The target is large ribosomal subunit protein uL1 from Thermoprotei: MSLNLDAIIKAVTEAKAKAKKRRFKQTYELIVRFKDFDVKNQANRFNITIALPHPLQGKEPKVCVMATGAMVLAAKEAKADAILTREDIEKLAGNKKEIRRLANSFDYFVATPDLMVLIGRVMGQILGPRNKMPEVIQPNADIKAVIDRLKRSVRVRVKDQPQVMCKVGTEDMDPKQVAENIATVLDEILKRVRPEQLGDVSVKLTMGPPITFSPLTSK

The starting design is a 68-residue minibinder: MSLREAAYAFGEAMQEGYSPDETFYRFVREADSEEFAELYVDLLAEAQRKGATPEDALELVREYLARR

Here is the predicted structure of the unmutated complex.
Amino acid sequence: MSLNLDAIIKAVTEAKAKAKKRRFKQTYELIVRFKDFDVKNQANRFNITIALPHPLQGKEPKVCVMATGAMVLAAKEAKADAILTREDIEKLAGNKKEIRRLANSFDYFVATPDLMVLIGRVMGQILGPRNKMPEVIQPNADIKAVIDRLKRSVRVRVKDQPQVMCKVGTEDMDPKQVAENIATVLDEILKRVRPEQLGDVSVKLTMGPPITFSPLTSK
Amino acid sequence: MSLREAAYAFGEAMQEGYSPDETFYRFVREADSEEFAELYVDLLAEAQRKGATPEDALELVREYLARR
């Protein structure tokens, strides 16, 4: 069993054709429903971050770097969306309103190990349940490569329904690029569920109708 | 509780289905010393690097401890 890229491309094309034009740039959303999947068993609730081959231009995730020393300059040169120093994090202690504002403003956080204990104690009560604890990076890591990867990433998680939903492209992208993003997500999902557990797989633009398709080859 | 026992407790929480982020947050809050807190940072980083699932959580811990 393998992915049928042509079927995916056709579904993406149809989703665009059936959507009305809007005054804003729409995004493609992939919806994967599961069958024979016990969502009440917490061990079945996977939560993964997937780097897509094609970024959602103009809709990229925002990345906040929490760093000290030479990493601060490197993060500025790499054009992080925000940079917080140890002093900045210390000033957040007890300020839940500001921590929630930060959690909502950025999709990903990145931090060096020396800050992680402080971050966990100051911000963990807010970041942890949101699955926004920072990705731990070494001080000598290539921060530009990390930021570039996160800028093309999506989170895929099972919550309280036996399904996942994630963004896989923008309205102005080539349908083949969107299909390659969808294939990447489906490949990662199939590492965690059996093919027979795939129910309906659909793609839609934000305000358009869903197009259900068969992503696997018939053999 | 020893560092070894703490590492396996961390892995057991992930095996039960708590995300690495939630496991880290809960464990680092209760760390008795910097040594335990640093252990939990290391385990979080390993879980992120390997893309830990509940099924492989204890193997992740075992491999981490074998390298020490």

The site centres on a helical stretch of the target, P113 to P129, and the following loop, N131 to V136. Binder helices 2 and 3 lie across this surface, packing against its side chains and hydrogen-bonding to the loop's backbone. All structures here are predicted, and each outcome comes from scoring a computed interface, not from measurement.

Each mutant is made from, and compared with, the template, meaning the best design so far. Edited residues always belong to the binder.

## Mutant 1

Problem: E34 in helix 3 forms a salt bridge with target R121. What does E34→D do?

Solution: The mutant scores below the template. The binder adopts a different pose, with D34 pairing with target K20 and R22. Aspartate keeps the charge but is one carbon shorter, so it may reach R121 less easily.

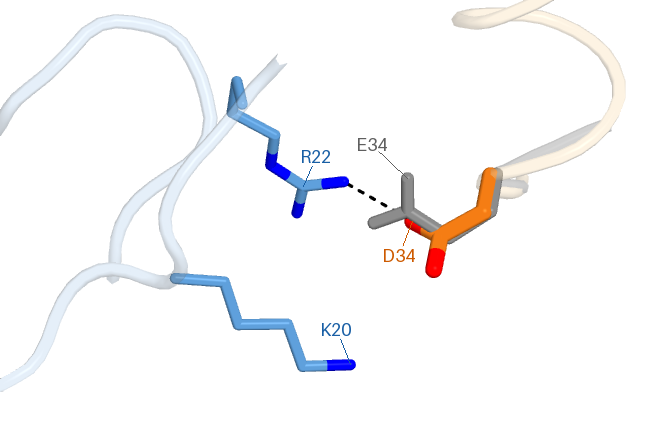
E34→D near target K20 and R22, with the old binder laid onto the new pose (old side chain gray, new orange, target residues blue). The close-ups each come from a single predicted structure, whose polar contacts are dashed; a bond that most other predictions lack is treated as absent in the text.

## Mutant 2

Problem: V28 rests on target V117 and G120, while A31 grazes target R121 and E34 pairs with it. How does V28→W/A31→M/E34→F fare?

Solution: It scores far below the template, with no reliable pose. Three larger side chains may crowd the target helix, and phenylalanine cannot form the salt bridge, but the effects cannot be separated.

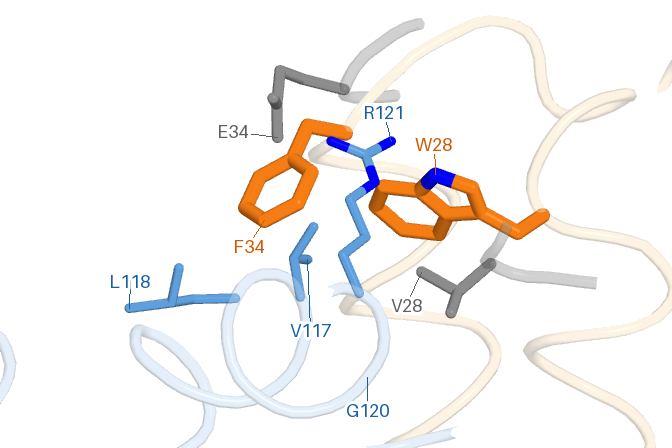
V28→W/E34→F on the earlier pose, with target V117, L118, G120 and R121.

## Mutant 3

Problem: D21 in helix 2 contacts target N131 and M133 and hydrogen-bonds to the backbone of target K132 and M133. What follows from D21→L?

Solution: This single edit scores far below the template, and the binder's placement becomes uncertain. Leucine has a similar shape but cannot accept hydrogen bonds, which suggests that the carboxylate anchors the binder to the loop.

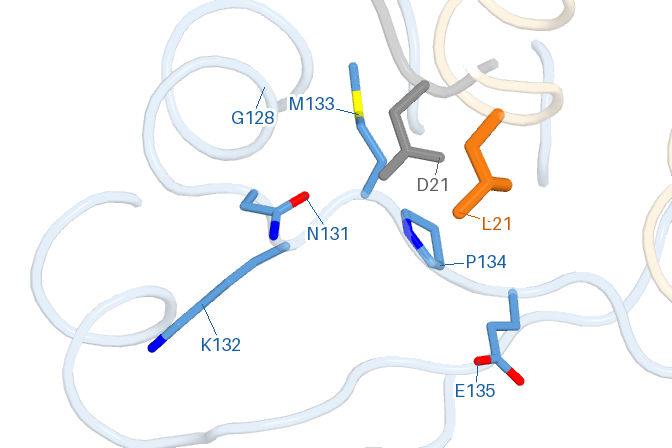
D21→L beside target G128 and N131 through E135.

## Mutant 4

Problem: E22 brushes target G128 and P129, Y25 covers target G124 and Q125, and L44 meets target V136. Q48 hydrogen-bonds to the backbone of target P134 and V136. What about E22→L/Y25→S/L44→V/Q48→A?

Solution: The combination scores far below the template and yields no dependable complex. Three side chains shrink, probably sacrificing both packing and hydrogen bonds.

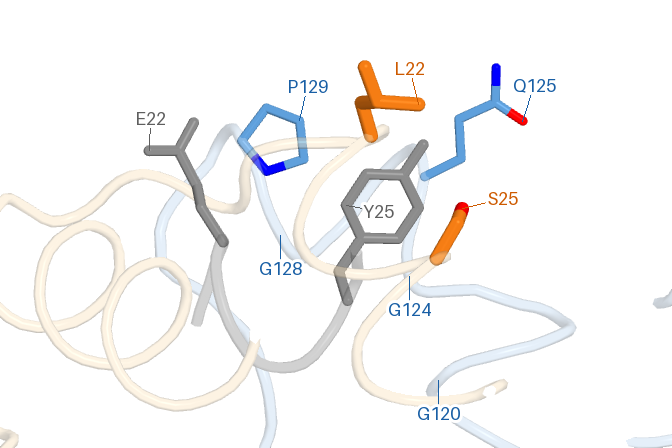
E22→L/Y25→S on the earlier pose, with target G124, Q125, G128 and P129.

## Mutant 5

Problem: G17 lightly touches target Q42 and A43, Y25 lies on target G124 and Q125, and A37 meets target V117. Where does G17→H/Y25→F/A37→T land?

Solution: It scores far below the template, without a trustworthy pose. The binder loop may need glycine's flexibility, the tyrosine hydroxyl may matter, or branched threonine may crowd target V117.

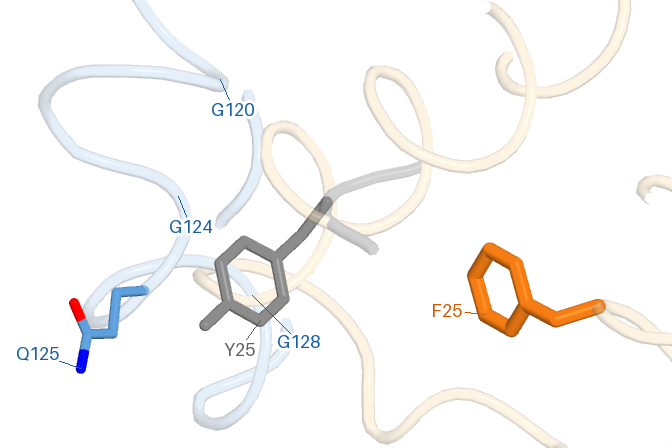
Y25→F on the earlier pose, with target G120, G124, Q125 and G128.

## Mutant 6

Problem: D21 holds the target loop, E22 and A31 make glancing contacts, and V41 sits against target P113 and M116. What does D21→S/E22→R/A31→L/V41→D do?

Solution: The result scores far below the template and cannot be placed confidently. Likely costs are the missing carboxylate at 21 and a new charge against nonpolar surface at 41.

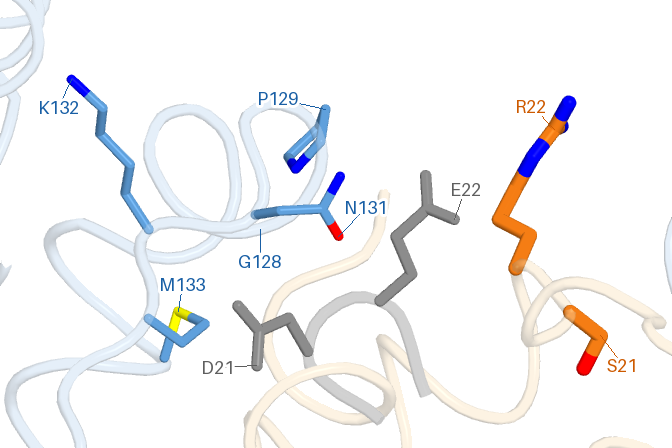
D21→S/E22→R on the earlier pose, with target G128, P129 and N131 through M133.

## Mutant 7

Problem: A45 in helix 3 nestles against target V136. How does A45→P compare?

Solution: Proline scores far below alanine, and no clear pose emerges. Lacking a backbone NH, it probably distorts the helix that also presents binder V41, L44 and Q48.

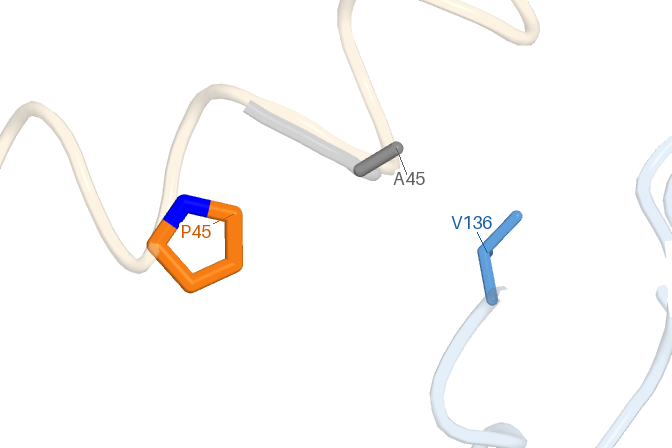
A45→P on the earlier pose, with target V136.

## Mutant 8

Problem: D21 bonds to the target loop, Y25 covers target G124 and Q125, E34 pairs with target R121, and A37 meets target V117. What comes of D21→M/Y25→H/E34→W/A37→E?

Solution: This mutant scores far below the template, its docking unresolved. Losing two polar anchors while putting a charge beside a valine offers a plausible explanation.

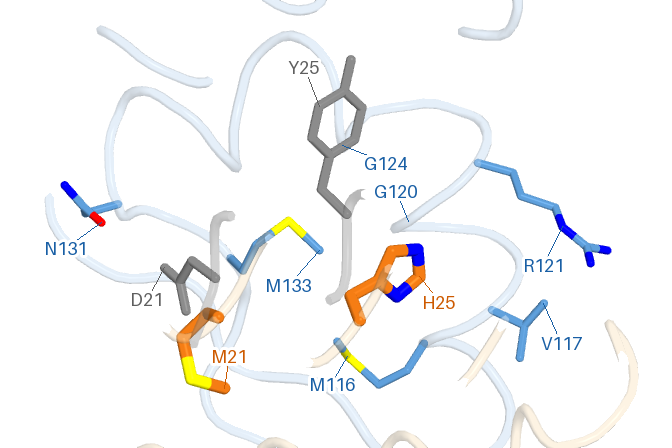
D21→M/Y25→H on the earlier pose, with target residues including G120, G124, N131 and M133.

## Mutant 9

Problem: E22 in helix 2 only skims target G128 and P129. What does E22→M do?

Solution: It scores far above the template and replaces it. M22 packs against both target residues, and neighbouring D21 gains contact with target G128. Glycine and proline offer no charged partner, so a flexible nonpolar chain probably suits them better than glutamate.

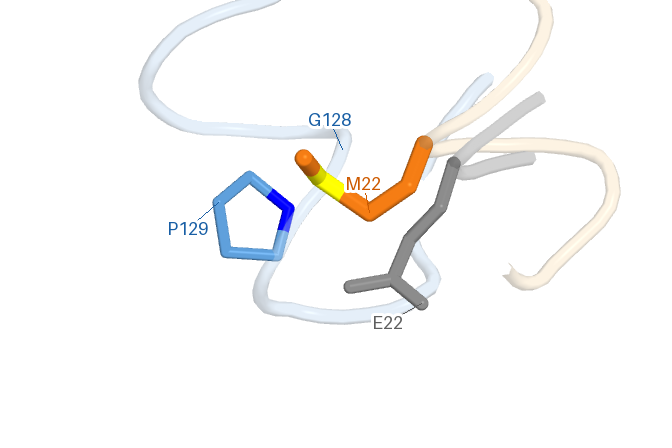
E22→M with target G128 and P129.

## Mutant 10

Problem: In the new template, M14 has no stable target contact, R29 grazes target R121, and L44 lightly touches target M116, M133, P134 and V136. How does M14→L/R29→K/L44→F fare?

Solution: The trio scores far below the template and gives no reliable pose. The earlier contacts do not explain why, though M14→L could disturb the binder's own packing.

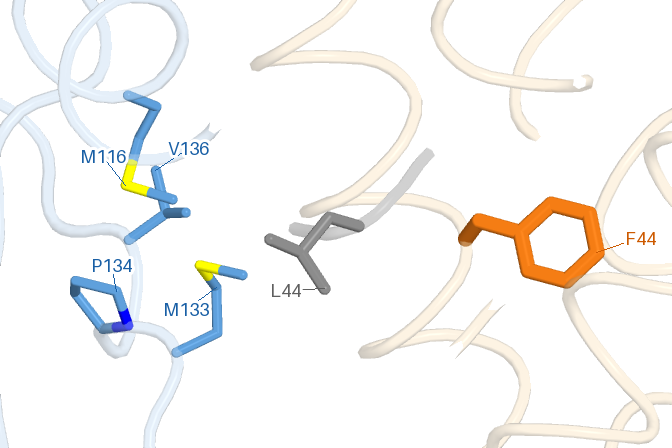
L44→F on the earlier pose, with target M116, M133, P134 and V136.

## Mutant 11

Problem: A13 and E55 lack lasting target contacts, E16 brushes target Q42, and L44 skims the patch around target M116 and V136. What about A13→S/E16→R/L44→F/E55→R?

Solution: It scores far below the template. The pose changes, putting F44 against target V117 and R121, while the other new residues make no consistent contact. Which edit drives the shift is unclear.

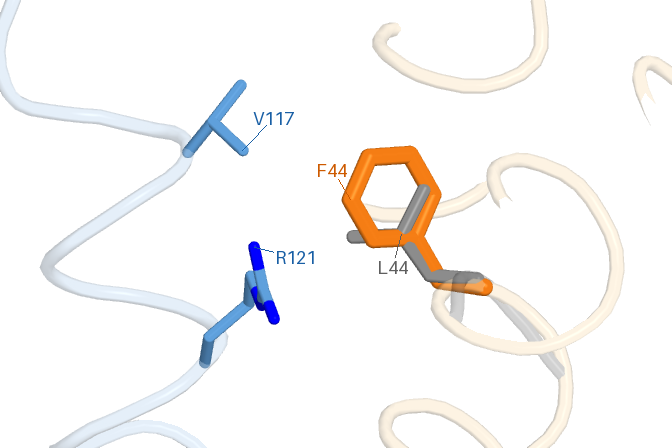
L44→F with target V117 and R121, the old binder laid onto the new pose.

## Mutant 12

Problem: E16 grazes target Q42, D21 bonds to the target loop's backbone, and F24 presses on target M116 and M133. What does E16→D/D21→E/F24→Y do?

Solution: Together these conservative edits score far below the template, leaving the pose uncertain. Glutamate may overshoot the backbone partners, and tyrosine may bury a hydroxyl between methionines.

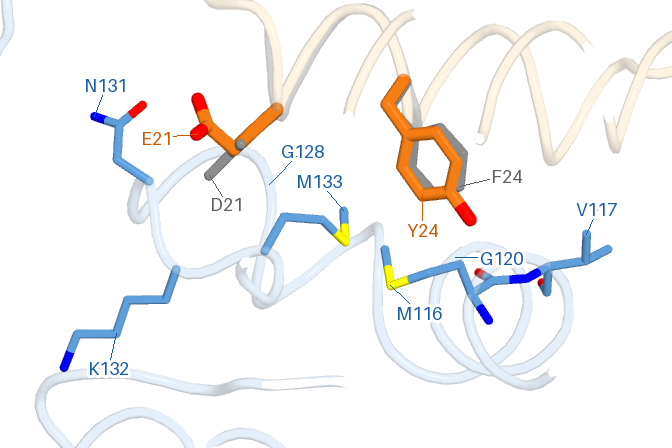
D21→E/F24→Y on the earlier pose, with target residues including M116, N131, K132 and M133.

## Mutant 13

Problem: E16 brushes target Q42, the backbone of A31 hydrogen-bonds to target R121, and V41 contacts target P113 and M116. How does E16→Q/A31→L/V41→I compare?

Solution: The mutant scores far below the template, with no convincing placement. Extra bulk at 31 or 41 may hold the helices apart, although neither edit is tested alone.

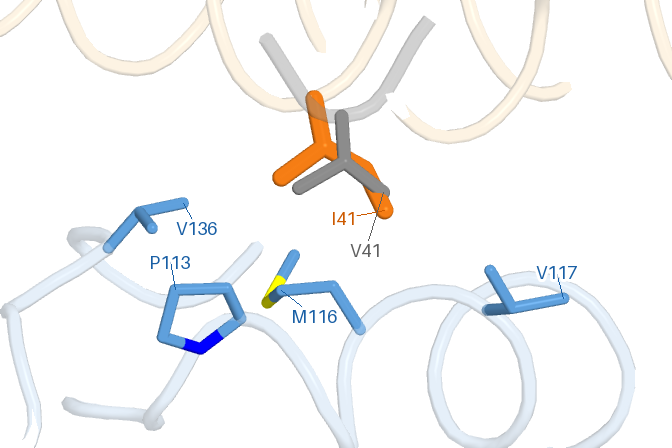
V41→I on the earlier pose, with target P113, M116, V117 and V136.

## Mutant 14

Problem: E16 skims target Q42, loop residue G51 just reaches target R192, and Y64 has no persistent target contact. What follows from E16→R/G51→R/Y64→F?

Solution: Scoring far above the template, this mutant takes its place. R51 hydrogen-bonds to the backbone of target T49 and forms a salt bridge with target E188, despite the nearby positive charge of target R192. R16 and F64 make no regular contact, while M22 loses its packing against target G128 and A31 its bond to target R121. Arginine's long reach at 51 is a plausible source of the gain, but no mutant isolates it.

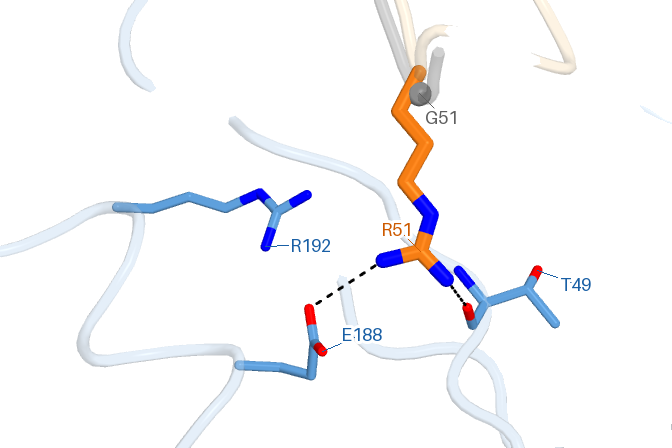
G51→R with target T49, E188 and R192.

## Mutant 15

Problem: A9, D32 and F36 lack stable target contacts, and L44 only grazes target M116 and V136. Where does A9→R/D32→P/F36→I/L44→F land?

Solution: It scores above the template, and all four edits are kept. Only F44 engages the target, packing against its M116, M133 and V136. M22 regains target G128, while V28 loses a backbone hydrogen bond to target R121. The ring may fill this nonpolar patch better, yet mutants 10 and 11 also carry it, so any benefit seems to depend on the accompanying sequence.

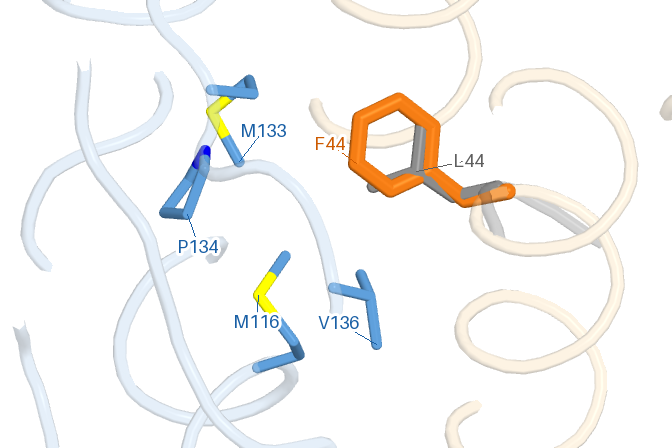
L44→F with target M116, M133, P134 and V136.

## What the predictions favor

The best design is mutant 15, which scores far above the start and carries A9→R/E16→R/E22→M/D32→P/F36→I/L44→F/G51→R/Y64→F. Its interface is confidently predicted, and its sequence is: MSLREAAYRFGEAMQRGYSPDMTFYRFVREAPSEEIAELYVDLFAEAQRKRATPEDALELVREFLARR

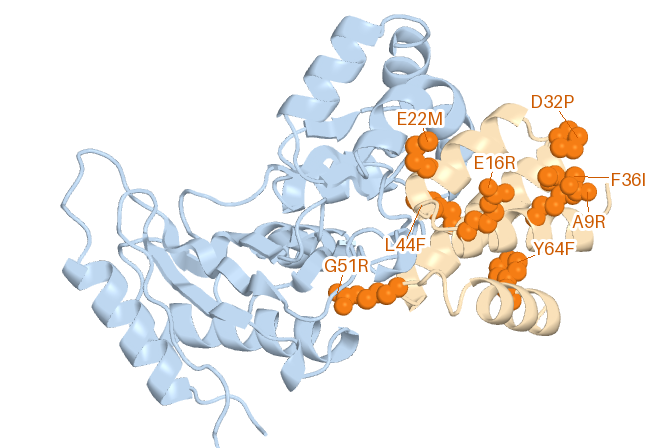
The final complex, target pale blue and binder pale orange, with side chains that differ from the start as orange spheres.

The predictions favor a nonpolar centre edged with well-placed polar groups. Binder F24, V28, A37, V41, F44 and A45 cover target P113, M116, V117, M133 and V136, while binder Y25 lies over target G124 and Q125. Methionine at 22, facing target G128 and P129, is the only gain traced to one edit.

Around that centre, the models favor aspartate at 21 for the target loop's backbone and glutamate at 34 for target R121. The best design also uses glutamine at 48 to bond to that loop and arginine at 51 to reach target T49 and E188.

They disfavor leucine at 21, a shorter acid at 34 and proline at 45. Less certainly, because the edits come in groups, they also argue against replacing Y25 or adding bulk or charge at 28, 31, 37 and 41.